A nanobody against a YbjN domain-containing protein

The starting design is a 124-residue nanobody (VHH) that sits along a helix of a YbjN domain-containing protein from Streptosporangiaceae, with CDR3 reaching over to the target's N-terminal segment.

Target sequence: MAMPSYDLDVLRAAFPAWSLFCSDAGVFYATRRGVHLRNADIDKGLRQTVSANDAETFVSLLRDQTRMAVRS

Starting design: QVQLVESGGGLVQAGGSLRLSCAASGFTGSTVEDAWFRRAPGKEREFVAAISAITGNTFYTDSVKGRFTISRDHAKNTVSLQMNSLRPEDTAVYYCARLVIITRGGRLSLYIYWGQGTRVTVSA

A model of the two together, with the target as the first chain:
């Protein structure tokens, strides 16, 4: 079974600091563009890459990361 | 007929407390996040607090951290904002907001829904 790729353009517009894709197995991936996290950032919970098996969880993780960056 | 209805606003003295509530009904998509925003007279709407519907993580603007607490009651489909140690600068119309994602046929849509607002006035 090959799942069709989601149209991620809405998410790319909402999360422009991230490079987003969805695998053939339907797993969503995001990695930060052009940023290398320092140890202090990682200690605060910032992640270079996030992934999730469904769109709702994926968007929630990205929102958390965005809010952590401002908050931290 | 998607609806967010805020309640619990009013007039309170500085140092006092209020609990705002937001009742949600008619939603068909998946909720990602609930939030509170506020608008003081002559100012733009500003973020106050958010809670992820998925992770449960909470976030607050600096000026309210330690004084305000956001929470969700899934069974009642409500989100609340407990506001303690209120200050005159907290005076504003407070708005409930909900971020919803809809997925179908490989397409994603994001929607932000807003309530009508509830007025909070904190007297010196």
């Amino acid at each position: 079974m090959a799942m069709p790729s989601y149209d991620l353009d809405v998410l790319r517009a909402a999360f422009p600091a991230w490079s987003l894709f969805c695998s053939d197995a339907g797993v969503f991936y995001a990695t930060r563009r052009g940023v290398h996290l320092r140890n202090a950032d990682i200690d605060k919970g910032l992640r270079q890459t996030v992934s999730a098996n469904d769109a709702e969880t994926f968007v929630s993780l990205l929102r958390d990361q965005t809010r952590m960056a401002v908050r931290s | 007929q998607v609806q967010l209805v805020e309640s619990g606003g009013g007039l309170v003295q500085a140092g006092g407390s209020l609990r705002l509530s937001c009742a949600a009904s008619g939603f068909t998509g998946s909720t990602v996040e609930d939030a509170w925003f506020r608008r003081a007279p002559g100012k733009e709407r500003e973020f106050v607090a958010a809670i992820s519907a998925i992770t449960g993580n909470t976030f607050y603007t600096d000026s309210v951290k330690g004084r305000f607490t956001i929470s969700r009651d899934h069974a009642k489909n409500t989100v609340s904002l407990q506001m303690n140690s209120l200050r005159p600068e907290d005076t504003a119309v407070y708005y409930c907001a909900r971020l919803v994602i809809i997925t179908r046929g490989g397409r994603l849509s994001l929607y932000i829904y807003w309530g009508q607002g509830t007025r909070v006035t904190v007297s010196a």

All structures and outcomes here are computed predictions, and none has been tested experimentally. Numbering runs sequentially along each chain and follows no antibody scheme.

In CDR1, Ser30 and Val32 meet target Glu56, Val59 and Ser60, while Glu33 forms salt bridges with target Arg63 and Arg67. In CDR2, Ser52 hydrogen-bonds to target Ser60, Thr55 and Asn57 hydrogen-bond to target Asp64, and Ile54 and Phe59 lie against the helix. CDR3 contributes the nonpolar Leu99, Ile101, Leu108 and Leu110, plus a backbone hydrogen bond from Gly106. Each variant is made from, and compared with, the best design so far, called the reference.

1. Once binder threonine 55 is changed to serine and phenylalanine 59 to tyrosine, the predicted interaction is severely undermined. In the reference, Thr55 hydrogen-bonds to target Asp64, and Phe59 rests against target Asp64, Arg67 and Met68. Both substitutions are conservative, removing a methyl group and adding a hydroxyl, yet the variant has no reliable pose. Neither can be blamed individually.

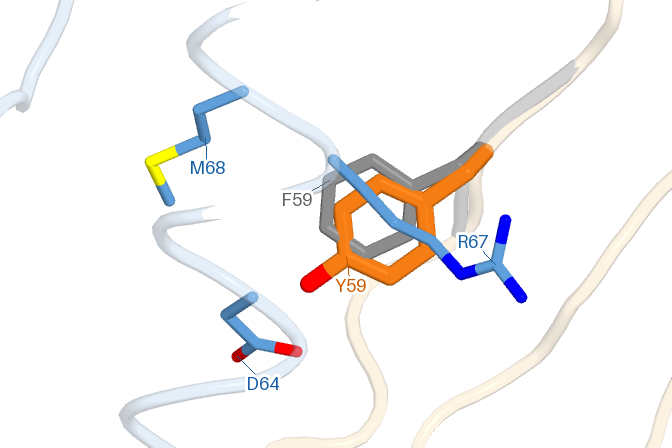
Phenylalanine 59 to tyrosine, laid onto the reference pose, with the old side chain gray, the new one orange, and target Asp64, Arg67 and Met68 blue. Each close-up shows one of several predicted models, with close polar atoms joined by dashes; the discussion ignores those that don't recur across predictions.

2. With serine 52 to arginine in the binder sequence, affinity is expected to be far lower. The small serine hydrogen-bonds to target Ser60, close to the helix. The variant cannot be placed with confidence, but a plausible inference is that a long, charged side chain cannot reproduce this short-range contact.

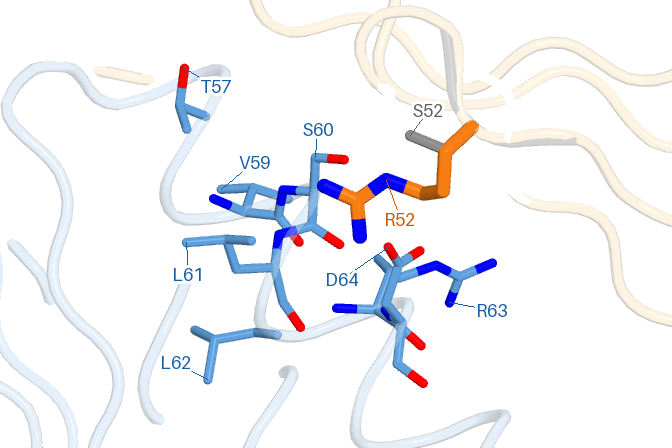
Serine 52 to arginine on the reference pose, with target Thr57 and Val59 through Asp64.

3. Relative to the reference, a binder with serine 52 to histidine and glycine 106 to tyrosine is predicted to bind far worse. Histidine removes the hydroxyl that bonds to target Ser60. Gly106 bonds to target Asp7 backbone to backbone, and a bulky residue may disturb the loop shape this requires. No trustworthy complex emerges to distinguish these possibilities.

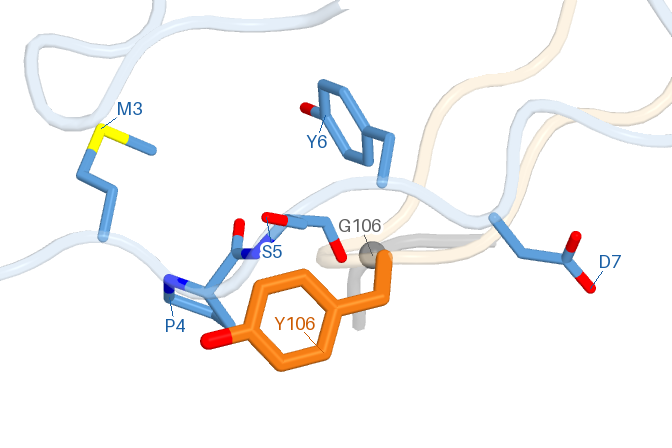
Glycine 106 to tyrosine on the reference pose, beside target Met3 through Asp7.

4. The binder's isoleucine 101 is changed to tryptophan, and what follows is a large impairment of modelled binding. Ile101 in CDR3 fits against target Ala55, Glu56 and Val59. Tryptophan's contacts are uncertain. It is also hydrophobic, but its broad, rigid ring may be too large for a patch that accommodates a compact aliphatic group.

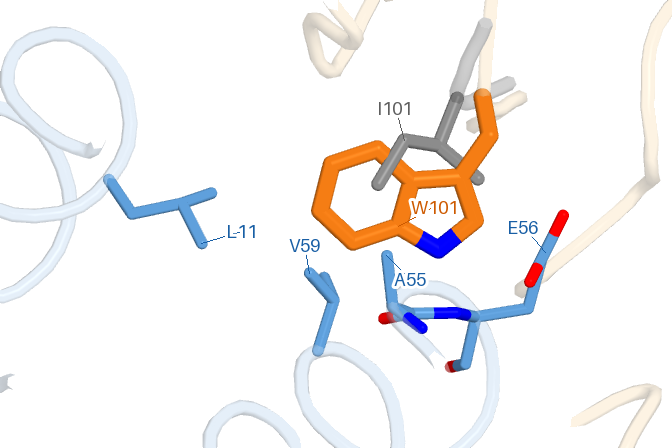
Isoleucine 101 to tryptophan on the reference pose, with target Leu11, Ala55, Glu56 and Val59.

5. Once binder serine 30 is changed to glycine and serine 52 to proline, the computed interaction is greatly weakened. The two serines hydrogen-bond to target Glu56 and Ser60, respectively. Both hydroxyls disappear, and proline also constrains the CDR2 backbone. Any of these effects could explain why the variant finds no settled position.

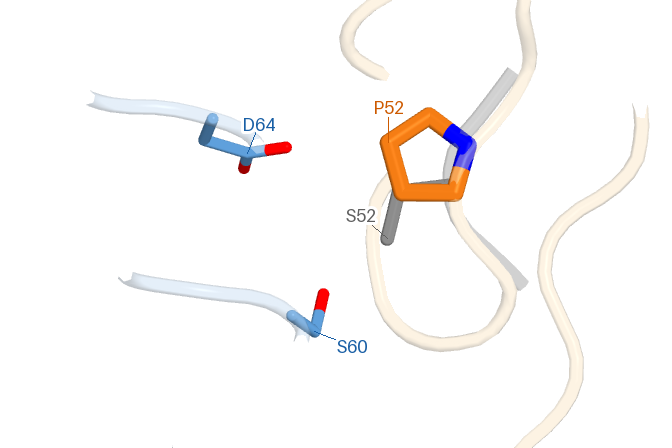
Serine 52 to proline on the reference pose, with target Ser60 and Asp64.

6. With isoleucine 54 to threonine in the binder, predicted affinity is much lower. Ile54 in CDR2 lies against target Thr57 and Ser60. Threonine keeps the branching but is shorter and more polar, and it yields no dependable pose. This suggests that nonpolar packing matters here, even though both target residues carry hydroxyls.

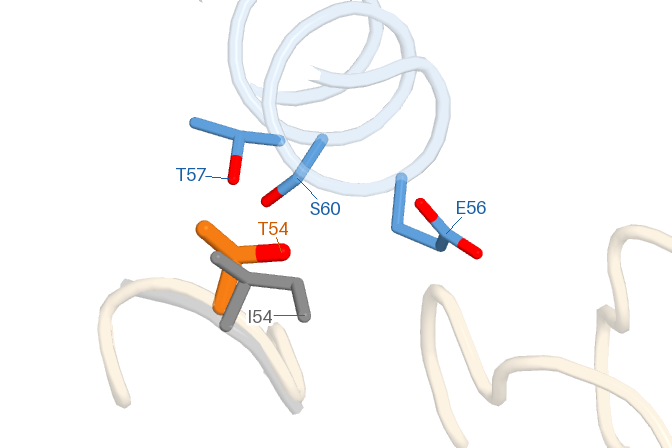
Isoleucine 54 to threonine on the reference pose, with target Glu56, Thr57 and Ser60.

7. Relative to the reference, a binder with valine 32 to isoleucine is predicted to bind better. Val32 touches target Val59 and Ser60, and isoleucine keeps both contacts while also reaching target Glu56. The neighbouring binder Glu33 gains packing against target Arg63. The extra carbon probably fills spare room without changing the side chain's branched, nonpolar character. This variant becomes the reference.

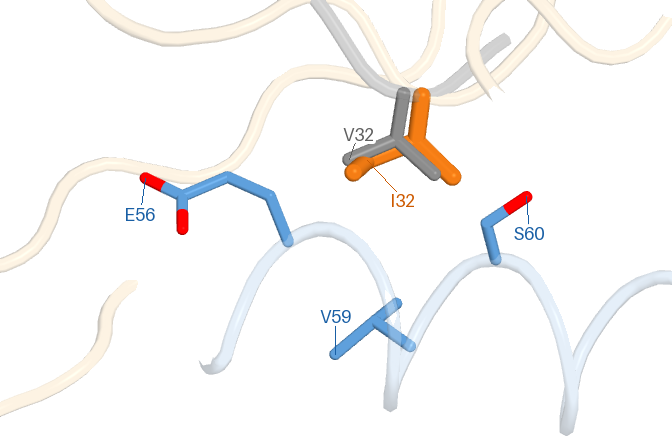
Valine 32 to isoleucine, with target Glu56, Val59 and Ser60.

8. The binder, now carrying Ile32, has glutamate 33 changed to tyrosine, and modelled binding is heavily impaired. Glu33 lies against target Arg63 and forms salt bridges with it and with target Arg67. A neutral ring cannot replace this charge pairing, a likely reason that no convincing complex is found.

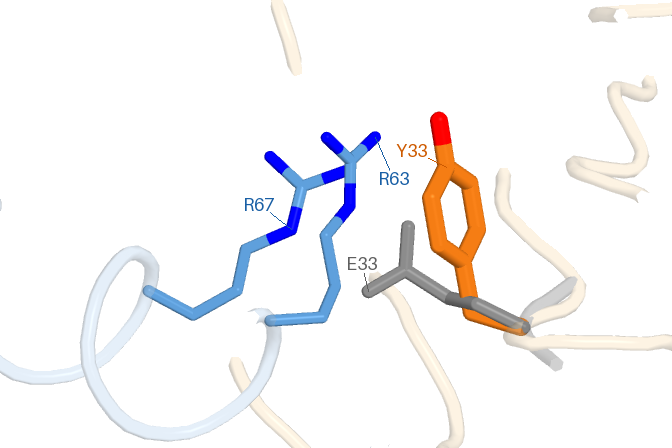
Glutamate 33 to tyrosine on the reference pose, with target Arg63 and Arg67.

9. Once binder serine 52 is changed to aspartate and phenylalanine 59 to leucine, the predicted interaction is badly undermined. Aspartate would replace the hydroxyl bonded to target Ser60 with a negative charge near target Asp64. Leucine would offer less surface to target Asp64, Arg67 and Met68. The variant's placement is uncertain, and the two effects cannot be separated.

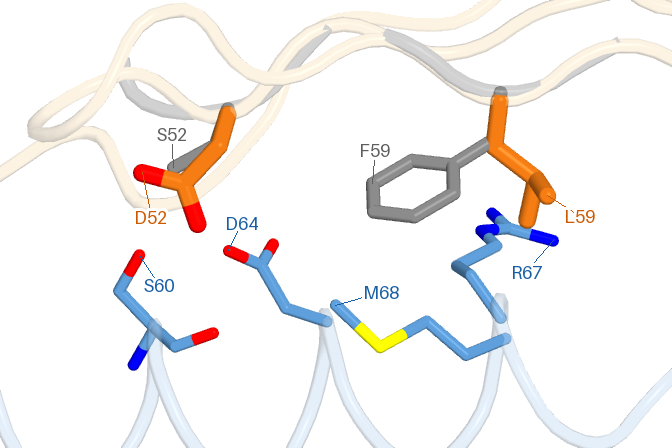
Serine 52 to aspartate and phenylalanine 59 to leucine on the reference pose, with target Ser60, Asp64, Arg67 and Met68.

10. With glutamate 33 to histidine in the binder, affinity is expected to drop sharply. Histidine can form hydrogen bonds, but it has no negative charge for target Arg63 and Arg67. Like tyrosine, it gives no reliable pose, which suggests that polarity alone does not replace the salt bridges.

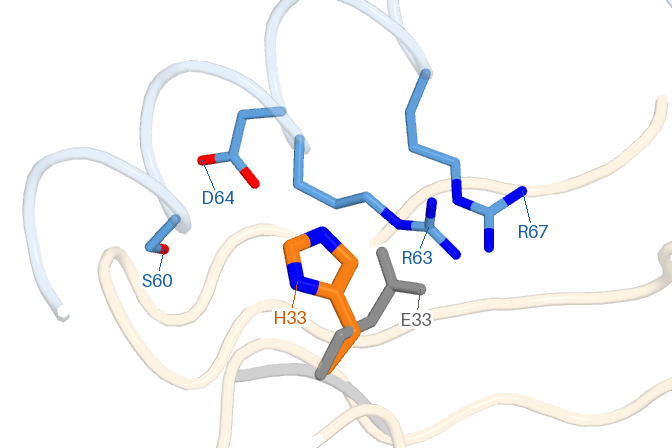
Glutamate 33 to histidine on the reference pose, with target Ser60, Arg63, Asp64 and Arg67.

11. Relative to the reference, a binder with serine 52 to glycine and leucine 108 to isoleucine is predicted to bind much worse. Glycine has no side chain to bond with target Ser60. Leu108 nestles against target Tyr6 and Leu11, and isoleucine moves its branch point closer to the backbone. Either substitution could account for the poorly defined complex.

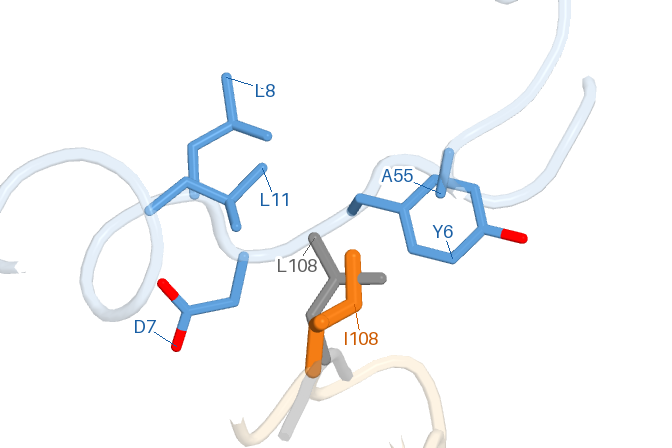
Leucine 108 to isoleucine on the reference pose, with target Tyr6, Asp7, Leu8, Leu11 and Ala55.

12. The binder's serine 30 is changed to proline, and a large loss of computed binding follows. Ser30 both touches and hydrogen-bonds to target Glu56. Proline has neither a hydroxyl nor a backbone amide hydrogen, and its ring may reshape CDR1. Without a credible pose, the lost bond and the altered loop both remain possible causes.

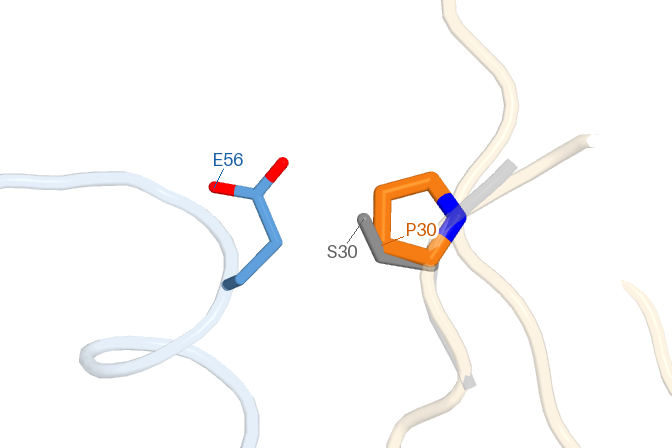
Serine 30 to proline on the reference pose, with target Glu56.

13. Once binder serine 30 is changed to asparagine and glutamate 33 to aspartate, the modelled interaction is far weaker. Aspartate keeps the charge but is one carbon shorter, so it may fail to span target Arg63 and Arg67. Asparagine adds bulk beside target Glu56, however, and the variant cannot be positioned reliably, so the role of reach is unproven.

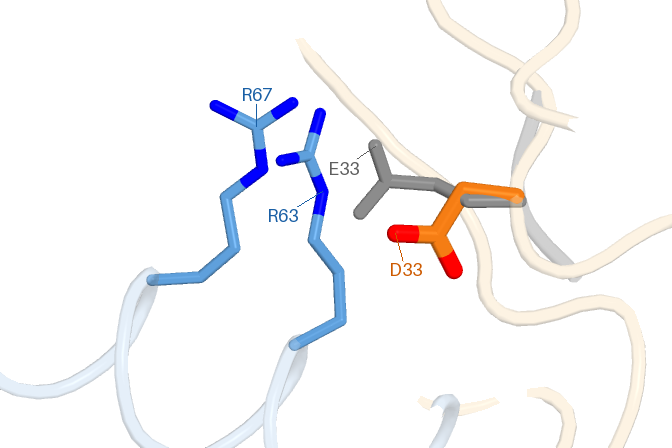
Glutamate 33 to aspartate on the reference pose, with target Arg63 and Arg67.

14. With serine 52 to proline and leucine 108 to histidine in the binder, predicted affinity is far lower. Proline gives up the hydrogen bond to target Ser60, and histidine puts a polar ring where leucine meets target Tyr6 and Leu11. No clear binding arrangement results, and either substitution or both may be responsible.

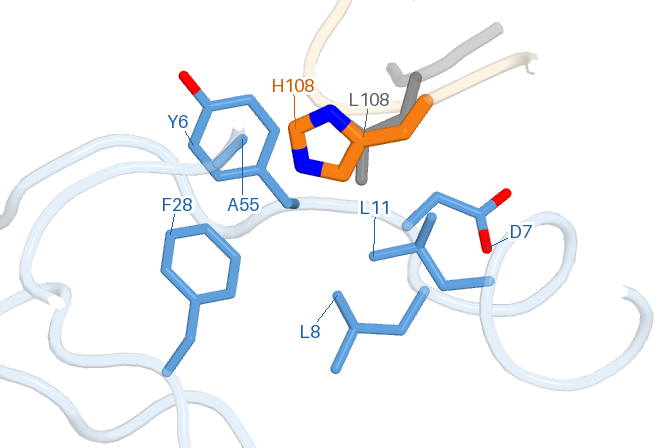
Leucine 108 to histidine on the reference pose, with target residues including Tyr6, Leu8, Leu11 and Phe28.

15. Relative to the reference, a binder with isoleucine 54 to arginine is expected to bind far worse. In this reference Ile54 leans on target Ser60, whereas arginine's contacts cannot be assigned. Together with the threonine variant, the result points to a preference for a nonpolar side chain of about isoleucine's size.

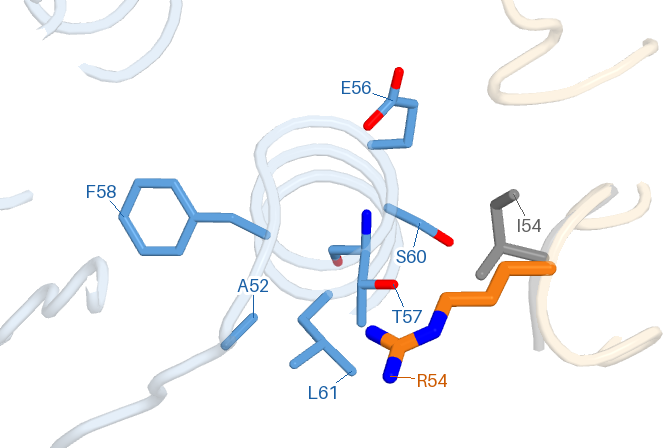
Isoleucine 54 to arginine on the reference pose, with target residues including Glu56, Thr57, Ser60 and Leu61.

16. The binder's phenylalanine 59 is changed to tryptophan, and predicted binding is impaired. Tryptophan keeps the packing against target Asp64, Arg67 and Met68, adds a hydrogen bond to that aspartate, and reaches target Arg71. Meanwhile, binder Glu33 loses its packing against target Arg63. The larger ring may shift the neighbouring fit, so added contacts need not mean a better design.

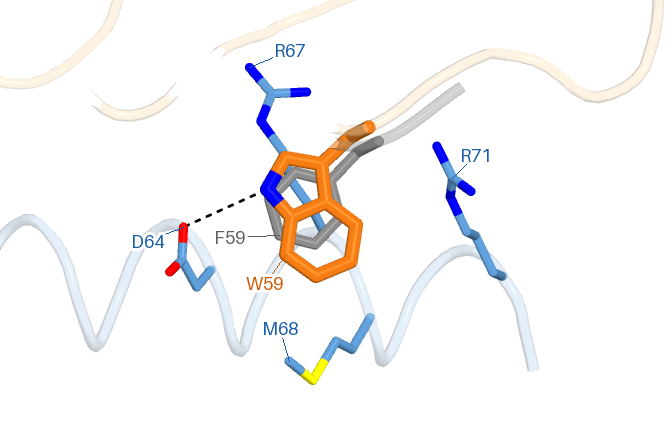
Phenylalanine 59 to tryptophan, with target Asp64, Arg67, Met68 and Arg71.

17. Once binder serine 30 is changed to proline and phenylalanine 59 to tyrosine, the computed interaction is severely weakened. The original residues meet the target helix at Glu56 and around Arg67, and the variant has no dependable placement. Proline alone produces a large loss in variant 12, so this pair reveals little about tyrosine.

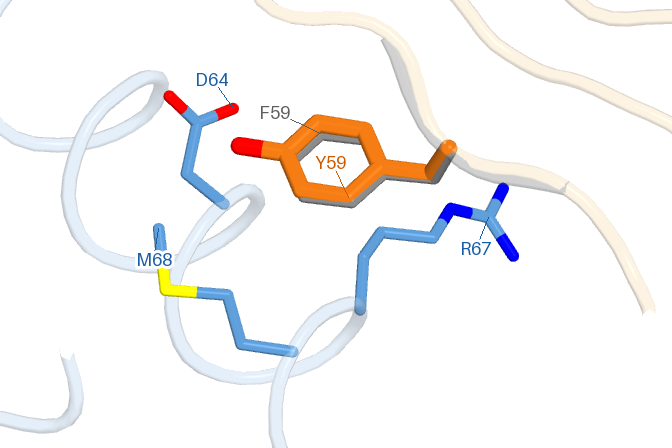
Phenylalanine 59 to tyrosine on the reference pose, with target Asp64, Arg67 and Met68.

18. With arginine 104 to serine and tyrosine 111 to proline in the binder, affinity is predicted to be higher. Neither CDR3 position makes a lasting target contact, before or after. Elsewhere, binder Thr55 gains packing against target Asp64, and binder Leu110 regains the contact with target Val59 seen in the starting design. The pair may favor a suitable loop shape, but the contacts do not establish a cause or show which substitution matters. Both are carried forward.

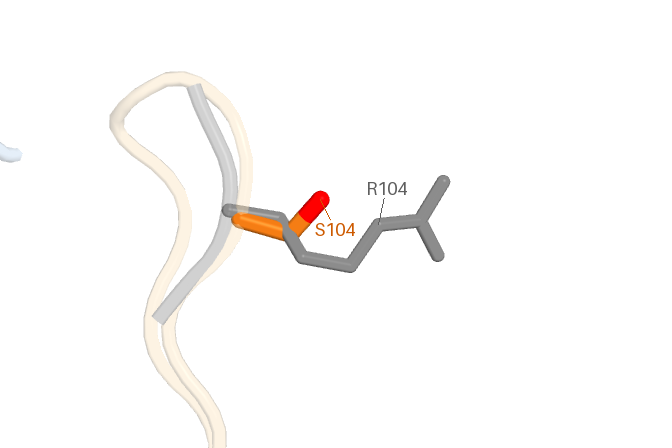
Arginine 104 to serine, with no target residue near enough to be drawn.

The best design overall is variant 18, which combines valine 32 to isoleucine, arginine 104 to serine and tyrosine 111 to proline. It is predicted to bind far better than the starting design, although confidence in its modelled interface is moderate.

Final design: QVQLVESGGGLVQAGGSLRLSCAASGFTGSTIEDAWFRRAPGKEREFVAAISAITGNTFYTDSVKGRFTISRDHAKNTVSLQMNSLRPEDTAVYYCARLVIITSGGRLSLPIYWGQGTRVTVSA

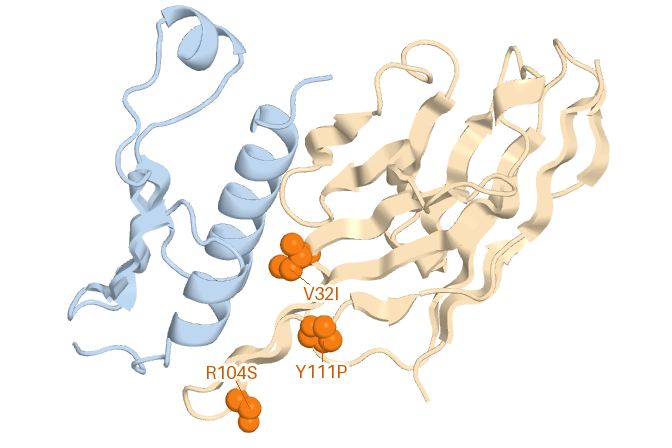
The whole final complex, with the target pale blue, the binder pale orange, and side chains that differ from the start as orange spheres.

Against this target, the predictions favor a binder that closely matches the helix face from target Ala55 to Met68. On the polar side, they favor glutamate at binder position 33 to pair with target Arg63 and Arg67. Binder Ser52 supplies a small hydroxyl for target Ser60, and binder Thr55 and Asn57 supply hydrogen bonds to target Asp64. Every variant that replaces Ser52 fares far worse, although only arginine is tested alone.

For packing, the predictions favor isoleucine at binder positions 32, 54 and 101, and phenylalanine over tryptophan at 59. Binder Leu108 and Leu110 extend this nonpolar surface to target Tyr6 and Leu11, beside the backbone bond from binder Gly106 to target Asp7. Away from direct contact, binder Ser104 and Pro111 are favored as a pair.

The binder substitutions they most clearly disfavor are proline at 30, neutral rings at 33, arginine at 52, threonine or arginine at 54, and tryptophan at 101. Overall, the predictions favor keeping the charge pairing intact and enlarging nonpolar side chains only in small steps.